Interviewer: Let's open with the starting design and how it sits. What is the target, and what is the binder?

Designer: The target is the bacterial molybdopterin synthase sulfur carrier subunit, a small protein that supplies sulfur for making the molybdenum cofactor. The binder is an antibody Fv, with H: marking its heavy chain and L: its light chain, and residues are counted straight along each chain.

Target sequence: MVEAKVQFFGPVRGIVRKKEQIVVLDDGATLRGLLEELGRSNGPEFQCYIVVEGATLNPALLVALNGQSVDRIQNLDTPLPHGSVVDVMLAVPIKGG

Starting design: VH: QVQLVETGGGLVQPGGSLRLSCEASEIPFGLTLNTWVRQAPGKGLEWVSLITQNGLTLLSDSLKGRFTVSRDNSKNTMNLEMNSLRAGDTAVYYCARSVFSDGRTTAVWGQGTTVTVSS VL: AIQLTQSPSSLSASVGDRVTITCQATHDVLSDLNWYQQKPGKAPKLLIYDASKLQTGVPSRFSGSGFGTTFTFTISSLQPEDIATYFCHQSYESPFIFGPGTKVEIK

Structure prediction before any mutation:
């Protein structure tokens, strides 16, 4: 089992209504798998920001894995080490205004 | 410790243009927001714009069409291009960087650069 | 858009006094409310983030509380170096605006 601690910052807290979330996944889980599980557990509004195809993260969703920006890690299919810390933020207005 | 330095301020006539730059001494790793904030003489702080570590930009609605924010990754520099300047744009312009990691937020501000729009 | 108000707009107090500033938001910002200090001629400095968390290196006489729409900033014992304007700032929804500020002076 892989356990990750997800930390939410800024506007995304209005969608997920929490500051952090512990996620447990099967061995060999990837960052993509983590993001998909976050989408399932936090509802359709958050799911709209999850990249489900093409291996690219939605530009509005900012993610860092163990203190390193995902754009430097390159690939959502990167395996998650046990005990990873994942920081998540949205960079756009949450409400359609 | 990261240090931010704004440059490019000065005196300009109404309708003129200026380009401000914010140079950071280091490239941070994690989630960052890079922000322009301005302060007119004797007034409060006004959010202007931001740019994210992956290049996404947001700009104050009142400034869209006149101002543009961009960055130069090779120089770790954020820019604010200001066009069609008005007297109401007279302010000290600050850049700031917020870093978000492991439940903590830190912020660093530059000392500001002054823009004066006057005939 | 979210608007912020601060009360009072200015105050004078003696060294050692407890100072309290209130920030009101027109919209629920959860705990995404921050407090900045600005001394004359200087850049703003972050003191409090996430409503109540003290920034590293900030003296413990500064504190913050609140959730939703009403927030309080407190200086437990005012010092001469605390003469400044204090701003609340919401980071919940763009535009990430600042409150109008509260000027704090020594009597």
């Amino acid at each position: 089992m892989v356990e990750a601690k997800v930390q939410f910052f800024g506007p995304v807290r209005g969608i997920v209504r929490k500051k952090e979330q512990i996620v447990v996944l099967d061995d060999g889980a990837t960052l993509r798998g983590l993001l998909e599980e976050l989408g399932r557990s936090n509802g359709p509004e958050f799911q709209c920001y999850i990249v489900v195809e093409g291996a690219t993260l939605n530009p509005a969703l900012l993610v860092a894995l163990n203190g390193q920006s995902v754009d430097r890690i390159q690939n959502l299919d990167t395996p998650l080490p046990h005990g990873s810390v994942v920081d998540v933020m949205l960079a756009v207005p949450i409400k359609g205004g | 410790q990261v240090q931010l330095v704004e440059t490019g301020g000065g005196l300009v006539q109404p309708g003129g243009s200026l380009r401000l730059s914010c140079e950071a001494s280091e490239i941070p790793f994690g989630l960052t927001l890079n922000t322009w904030v301005r302060q007119a003489p004797g007034k409060g702080l006004e959010w202007v714009s931001l740019i994210t570590q992956n290049g996404l930009t947001l700009l104050s609605d009142s400034l869209k069409g006149r101002f543009t924010v961009s960055r130069d990754n090779s120089k770790n520099t954020m820019n604010l291009e200001m066009n069609s300047l008005r007297a109401g744009d007279t302010a000290v312009y600050y850049c700031a960087r917020s870093v978000f990691s492991d439940g903590r937020t830190t912020a660093v501000w530059g000392q500001g650069t002054t823009v004066t729009v006057s005939s | 858009a979210i608007q912020l108000t601060q009360s009072p707009s200015s105050l004078s107090a003696s060294v050692g006094d407890r100072v309290t500033i209130t920030c009101q938001a027109t919209h629920d910002v959860l705990s995404d409310l921050n407090w900045y200090q600005q001394k004359p001629g200087k850049a703003p400095k972050l003191l409090i983030y996430d409503a109540s968390k003290l920034q590293t290196g900030v003296p413990s006489r500064f504190s913050g509380s609140g959730f939703g729409t009403t927030f309080t900033f407190t200086i437990s014992s005012l010092q001469p170096e605390d003469i400044a304007t204090y701003f609340c700032h919401q980071s919940y929804e763009s535009p990430f605006i600042f409150g109008p500020g509260t000027k704090v002076e020594i009597k």

In the modelled complex, the heavy chain covers a greasy strand surface. H:L31 packs against the target's L62, V63, A64, D87 and V88, while H:L33 and H:F100 reach its M89. Next to F100, H:D102 forms a salt bridge with the target's K5, and the backbones of H:D102 and H:G103 hydrogen-bond to D87 and Q7. H:G30 makes a backbone-to-backbone hydrogen bond with G67. The light chain faces a basic patch, where L:D32 and L:D50 pair with R13, and L:D50 also with K19.

Interviewer: How firmly is any of this known?

Designer: The structures are computed models, and every effect on binding reported here comes from a calculated interface score, not a laboratory measurement. Whether any of these antibodies really binds is unknown. Each trial is compared with the parent, meaning the best design so far.

Interviewer: The first trial makes three changes: H:F100L and H:S101F in the third heavy-chain loop, and L:D50I in the second light-chain loop. What happens?

Designer: The modelled interface deteriorates badly, so the parent stays. L100 still packs on the target's F9 and M89, as F100 did. F101 now lies against G67, where S101 only grazed F9 and D87. Meanwhile H:D102 loses both its salt bridge to K5 and its backbone bond to D87, and H:G103 loses its bond to Q7. On the light chain, I50 can't replace the acid's salt bridges with R13 and K19. Losing that much charge pairing probably hurts, but the three changes can't be separated.

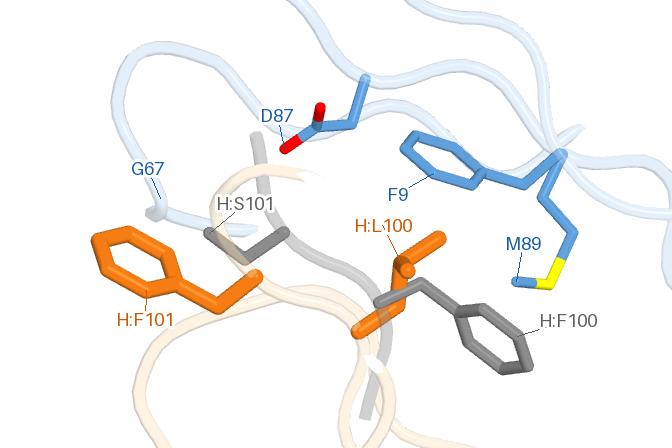
In this close-up of H:F100L and H:S101F, the old side chains are gray, the new ones orange and the target's F9, G67, D87 and M89 blue. Each close-up shows one of several predicted models, with close polar atoms joined by dashes; the text goes by what most predictions agree on, which may be fewer bonds.

Interviewer: Next is L:S91M, a larger, greasier side chain in the third light-chain loop. Does the size matter?

Designer: The modelled interface holds steady, and the parent is kept. Serine only brushes the target's G10, and methionine does the same. The extra bulk seems to find nothing new to press against.

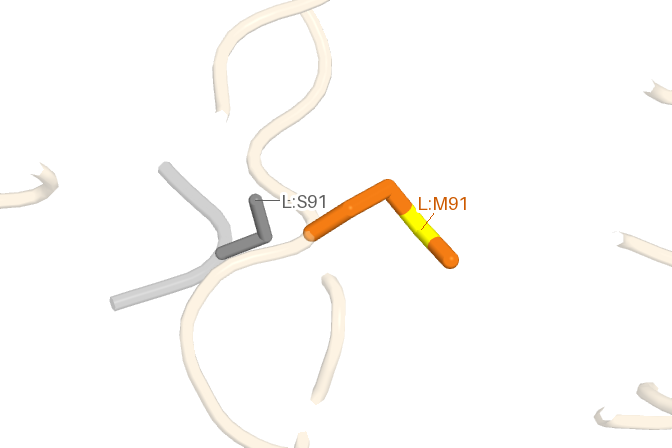
Close-up of L:S91M, with no target residue close enough to be drawn.

Interviewer: And H:L56I, in the second heavy-chain loop?

Designer: No real change in the modelled interface, so L56 remains in the parent. The leucine packs on the target's A60 and A91; the isoleucine packs on P59 instead. One greasy contact replaces another of a similar kind, which may be why the two come out level.

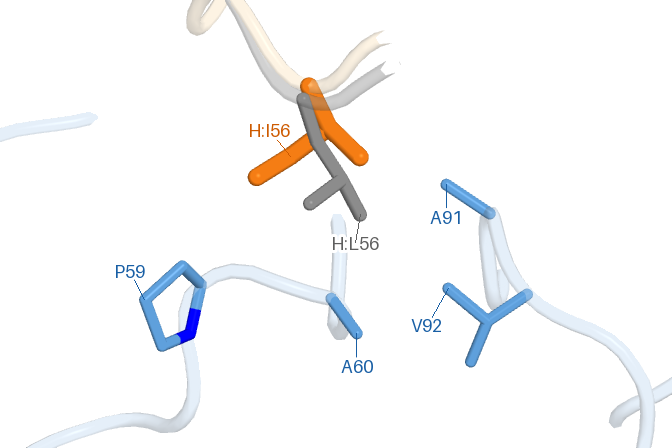
Close-up of H:L56I beside the target's P59, A60, A91 and V92.

Interviewer: Then H:S101R, a long, positively charged side chain in the third heavy-chain loop. How does it fare?

Designer: The modelled interface improves, and R101 is carried forward into a new parent. Serine barely reaches the target's F9 and D87, whereas arginine lies along G67, and H:F29 now packs on G67 as well. A longer side chain can cover more of the target here, a likely part of the gain. Length isn't the whole story, though: F101 also packed on G67 in the first trial, in a combination that did poorly.

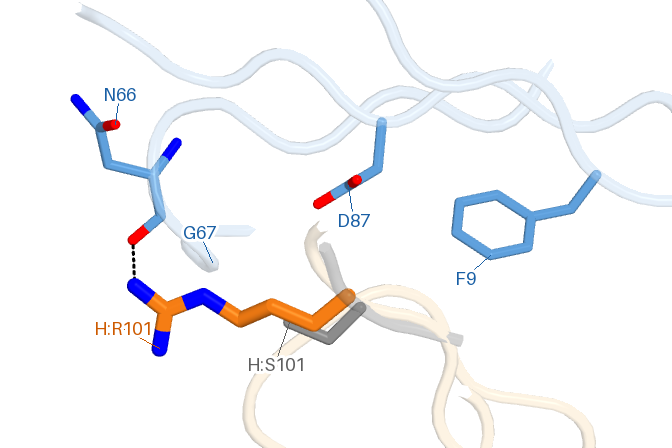
Close-up of H:S101R with the target's F9, N66, G67 and D87.

Interviewer: Now L:S94L, at the tip of the third light-chain loop. Does a greasy residue help there?

Designer: By itself, it leaves the modelled interface about where it was, and the parent keeps its serine. S94 rests on the target's I94, while L94 shifts to A91 and V92. H:Q53 also picks up a side-chain hydrogen bond to the backbone of V63. The contacts look slightly richer, yet they don't explain why the prediction fails to move.

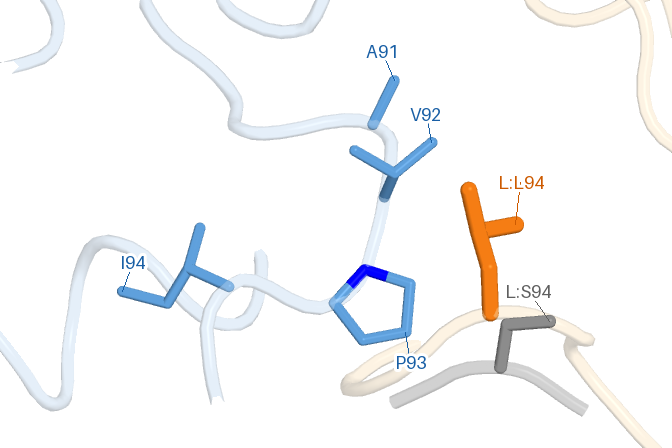
Close-up of L:S94L near the target's A91, V92, P93 and I94.

Interviewer: Three heavy-chain changes come together next: H:G30K, H:T52I and H:T105L, one in each loop. What do they do?

Designer: The modelled interface deteriorates sharply, and all three are dropped. In the parent, G30 holds its backbone bond to the target's G67, T52 packs on L62, and T105 just touches F9. With the changes, the model no longer settles on a trustworthy placement for the antibody, so no new contacts can be read. Swapping glycine for a long charged residue could plausibly disturb a close backbone contact, but the trial can't say which change is to blame.

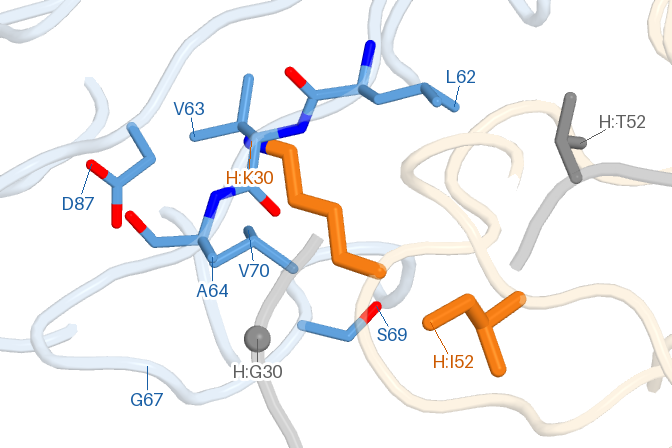
Close-up of H:G30K and H:T52I, laid onto the earlier design's pose, with the target's L62, V63, A64, G67, S69, V70 and D87.

Interviewer: The next trio is H:T52L, L:S31T and L:Y92W. Where does that lead?

Designer: The modelled interface deteriorates, though less drastically, and the parent stands. L52 trades the target's L62 for A91, while H:N54 takes up packing on L62. T31 keeps the hydrogen bond to K19 and adds some packing on it. W92 still covers P11 and G14, and spreads onto G96 and G97. On paper, contacts are gained, so they don't explain the setback, nor can any one change be singled out.

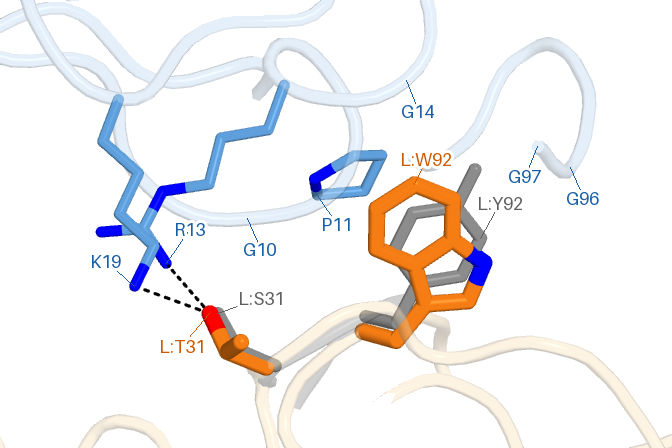
Close-up of L:Y92W and L:S31T with the target's G10, P11, R13, G14, K19, G96 and G97.

Interviewer: What about H:F29S, which puts a small polar residue in place of an aromatic one in the first heavy-chain loop?

Designer: It improves the modelled interface, so S29 joins R101 in the parent. That may surprise a reader, because F29 packs on the target's G67 and S29 scarcely touches it. H:L58 regains packing on V92, but that is some way off, and the contacts alone don't account for the gain. The lesson is that a lost contact isn't always a loss.

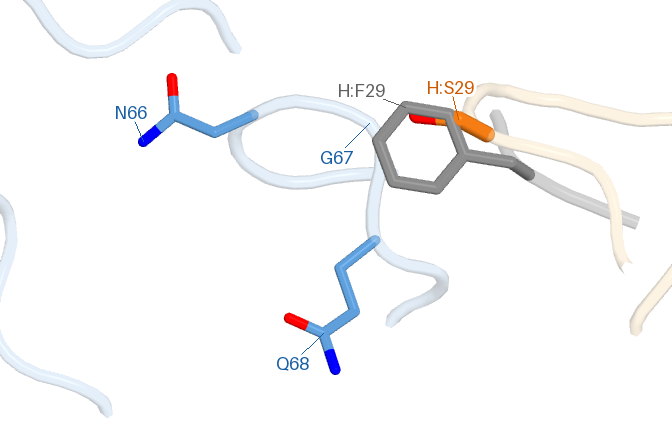
Close-up of H:F29S with the target's N66, G67 and Q68.

Interviewer: Another heavy-chain trio follows: H:G30E and H:L31N in the first loop, with H:G103A in the third. The result?

Designer: A steep deterioration in the modelled interface, and none of the three is kept. L31 is the parent's broadest greasy contact, touching the target's L62, V63, A64, D87, V88 and M89. G30 and G103 supply backbone bonds to G67 and Q7. Again the model finds no placement it can trust, so the new side chains can't be assigned contacts. A polar asparagine is a poor match for that greasy patch, which may contribute, but the three changes remain entangled.

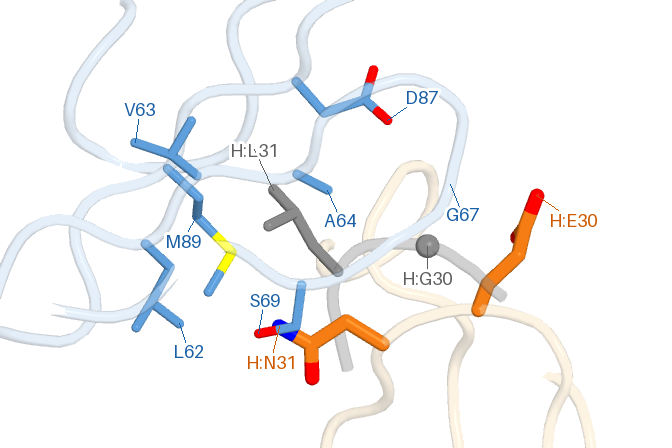
Close-up of H:L31N and H:G30E with the target's L62, V63, A64, G67, S69, D87 and M89.

Interviewer: Then H:L31I, L:S31D and L:S94L are made together. Two of those positions are familiar. What now?

Designer: The modelled interface improves, and all three enter the parent. H:I31 keeps most of the leucine's greasy contacts, giving up only A64. L:D31 replaces hydrogen bonds to the target's R13 and K19 with a salt bridge to K19, and L:L94 moves from P93 to A91 and V92. There are side effects: H:L58 loses V92, L:Y92 loses P11 while L:F96 gains it, and L:K53 sits near the like-charged K19. An acid facing a lysine is a sensible match, but the credit belongs to the set. L:S94L made no difference alone.

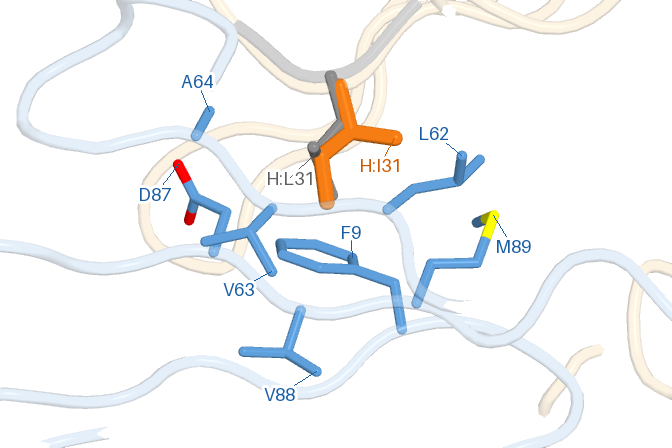
Close-up of H:L31I with the target's F9, L62, V63, A64, D87, V88 and M89.

Interviewer: Back to the third light-chain loop for L:S91A. Does losing the hydroxyl matter?

Designer: Not noticeably: the modelled interface is unchanged, and S91 stays. Serine just grazes the target's G10 and P11, and alanine grazes G10. With so little contact, there is little to lose.

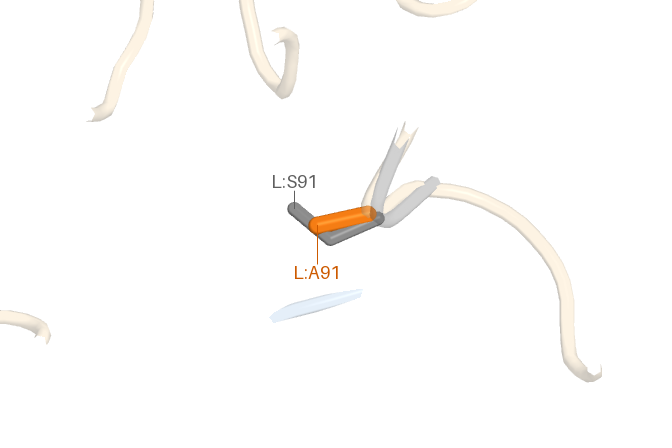
Close-up of L:S91A, with no target residue close enough to be drawn.

Interviewer: L:D50E keeps the acid but lengthens it. Is there an effect?

Designer: The modelled interface stays level, and the parent retains D50. Both acids form salt bridges with the target's R13 and K19. The shared negative charge probably matters more here than the small difference in length.

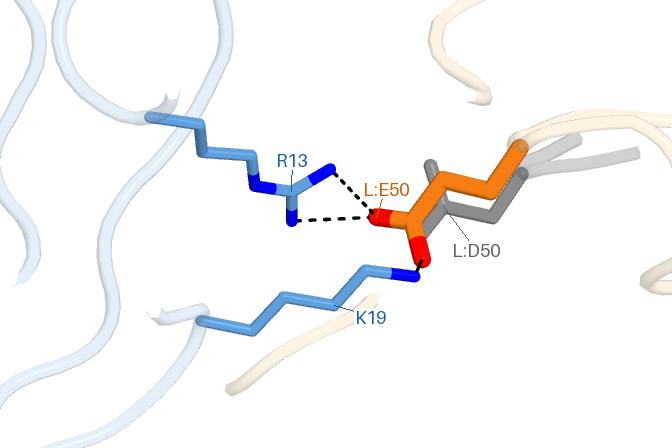
Close-up of L:D50E with the target's R13 and K19.

Interviewer: Now L:L94D, exchanging the recently added leucine for an acid?

Designer: Again the modelled interface barely shifts, so L94 remains. Leucine packs on the target's A91 and V92; aspartate rests on P93, and L:F96 gains contact with M89. Serine, leucine and aspartate each find some neighbor here, so this position seems undemanding.

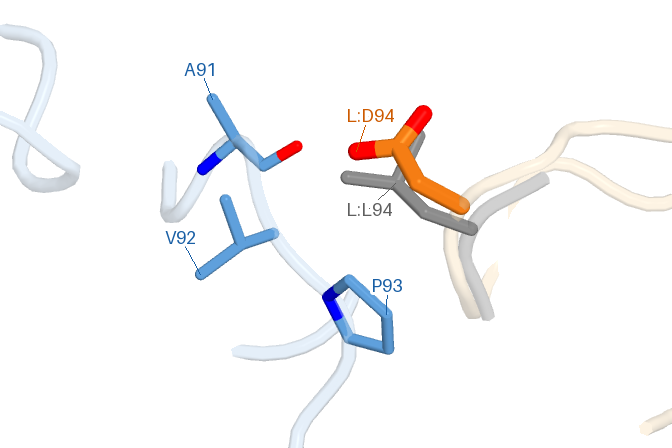
Close-up of L:L94D with the target's A91, V92 and P93.

Interviewer: Three light-chain changes are next: L:L30E, L:D32T and L:S91A. How do they balance?

Designer: Evenly, with the modelled interface about the same and the parent unchanged. L30 packs on the target's R13, while E30 forms a salt bridge with R17. D32 has a salt bridge with R13, which T32 reduces to a hydrogen bond. L:Y92 also gains a hydrogen bond to R17, and A91 still only grazes G10 and P11. One acid arrives as another leaves, which may explain the draw.

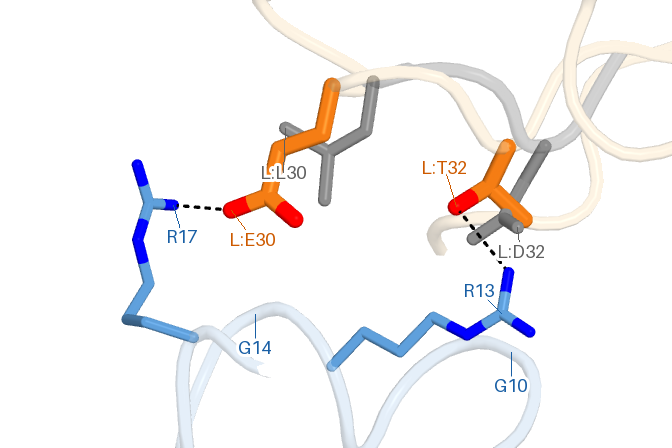
Close-up of L:L30E and L:D32T with the target's G10, R13, G14 and R17.

Interviewer: On the heavy chain, H:N54Q adds length to a side-chain amide in the second loop. Does it help?

Designer: The modelled interface shows no clear shift, and N54 stays. Asparagine's side chain hydrogen-bonds to the backbone of the target's P59 and packs on D71. Glutamine gives up both for light touches on L61, L62, V70 and D71, while H:L56 gains packing on A91. That new packing may offset the lost bond.

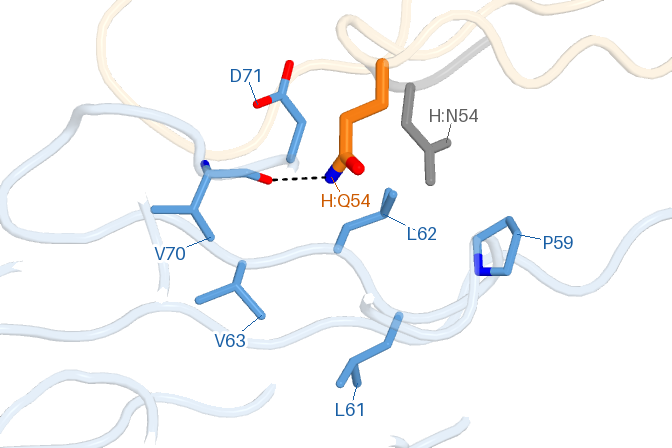
Close-up of H:N54Q with the target's P59, L61, L62, V63, V70 and D71.

Interviewer: And H:N54E, with a negative charge at the same position?

Designer: It too leaves the modelled interface level, so asparagine is retained. E54 loses the bond to P59 and sits near the target's D71, a like charge, but it packs on L62. The new packing perhaps makes up for the awkward charge.

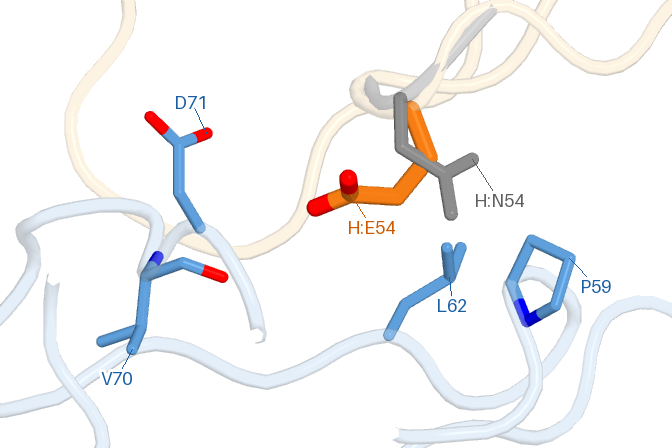
Close-up of H:N54E with the target's P59, L62, V70 and D71.

Interviewer: Finally, H:L56I is tried again, now on the newer parent. Any different?

Designer: No, the modelled interface is steady once more, and L56 is kept. Both residues pack on the target's P59 in this setting, so either greasy shape appears to serve.

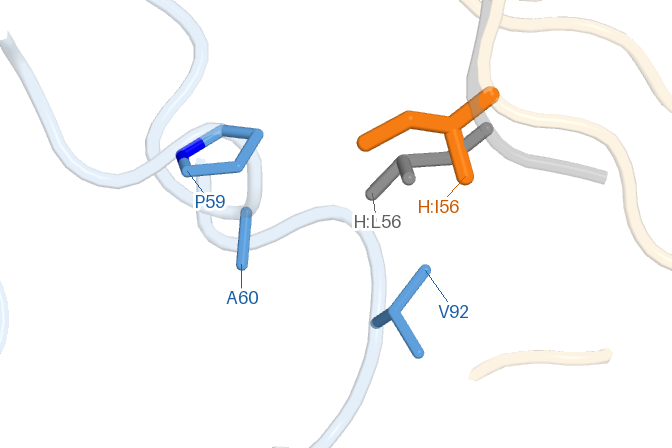
Close-up of H:L56I with the target's P59, A60 and V92.

Interviewer: So which design is the overall best?

Designer: The parent from the trial that joined H:L31I, L:S31D and L:S94L. It also carries H:S101R and H:F29S, and its modelled interface is far better than the starting design's.

Final design: VH: QVQLVETGGGLVQPGGSLRLSCEASEIPSGITLNTWVRQAPGKGLEWVSLITQNGLTLLSDSLKGRFTVSRDNSKNTMNLEMNSLRAGDTAVYYCARSVFRDGRTTAVWGQGTTVTVSS VL: AIQLTQSPSSLSASVGDRVTITCQATHDVLDDLNWYQQKPGKAPKLLIYDASKLQTGVPSRFSGSGFGTTFTFTISSLQPEDIATYFCHQSYELPFIFGPGTKVEIK

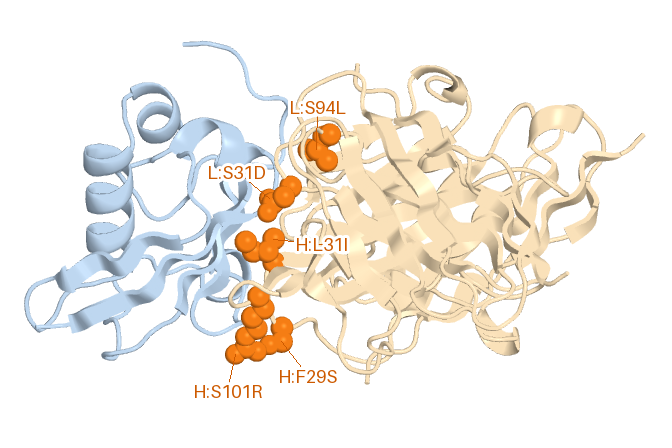
The whole final complex, with the target pale blue, the binder pale orange and the side chains that differ from the start shown as orange spheres.

Interviewer: What does this target want from a binder?

Designer: The predictions favor a greasy heavy-chain center. At H:31, leucine or isoleucine can cover the target's L62, V63, V88 and M89; asparagine appears only in a failed trio, so the warning against polarity there is tentative. Around it, H:F100 meets F9 and M89, and H:D102 pairs with K5. At H:101, arginine is favored over serine, and at H:29, serine over phenylalanine.

On the light chain, the predictions favor acids facing R13 and K19. At L:50, aspartate and glutamate do equally well, while isoleucine appears only in a combination that did badly. Aspartate at L:31 belongs to a successful set, without proof that it drives the gain.

Be cautious with H:G30: lysine and glutamate there both occur in trios that fail badly, though neither was tested alone. H:54, H:56, L:91 and L:94 tolerate the substitutions tried singly, so they look like poor places to seek large gains by themselves.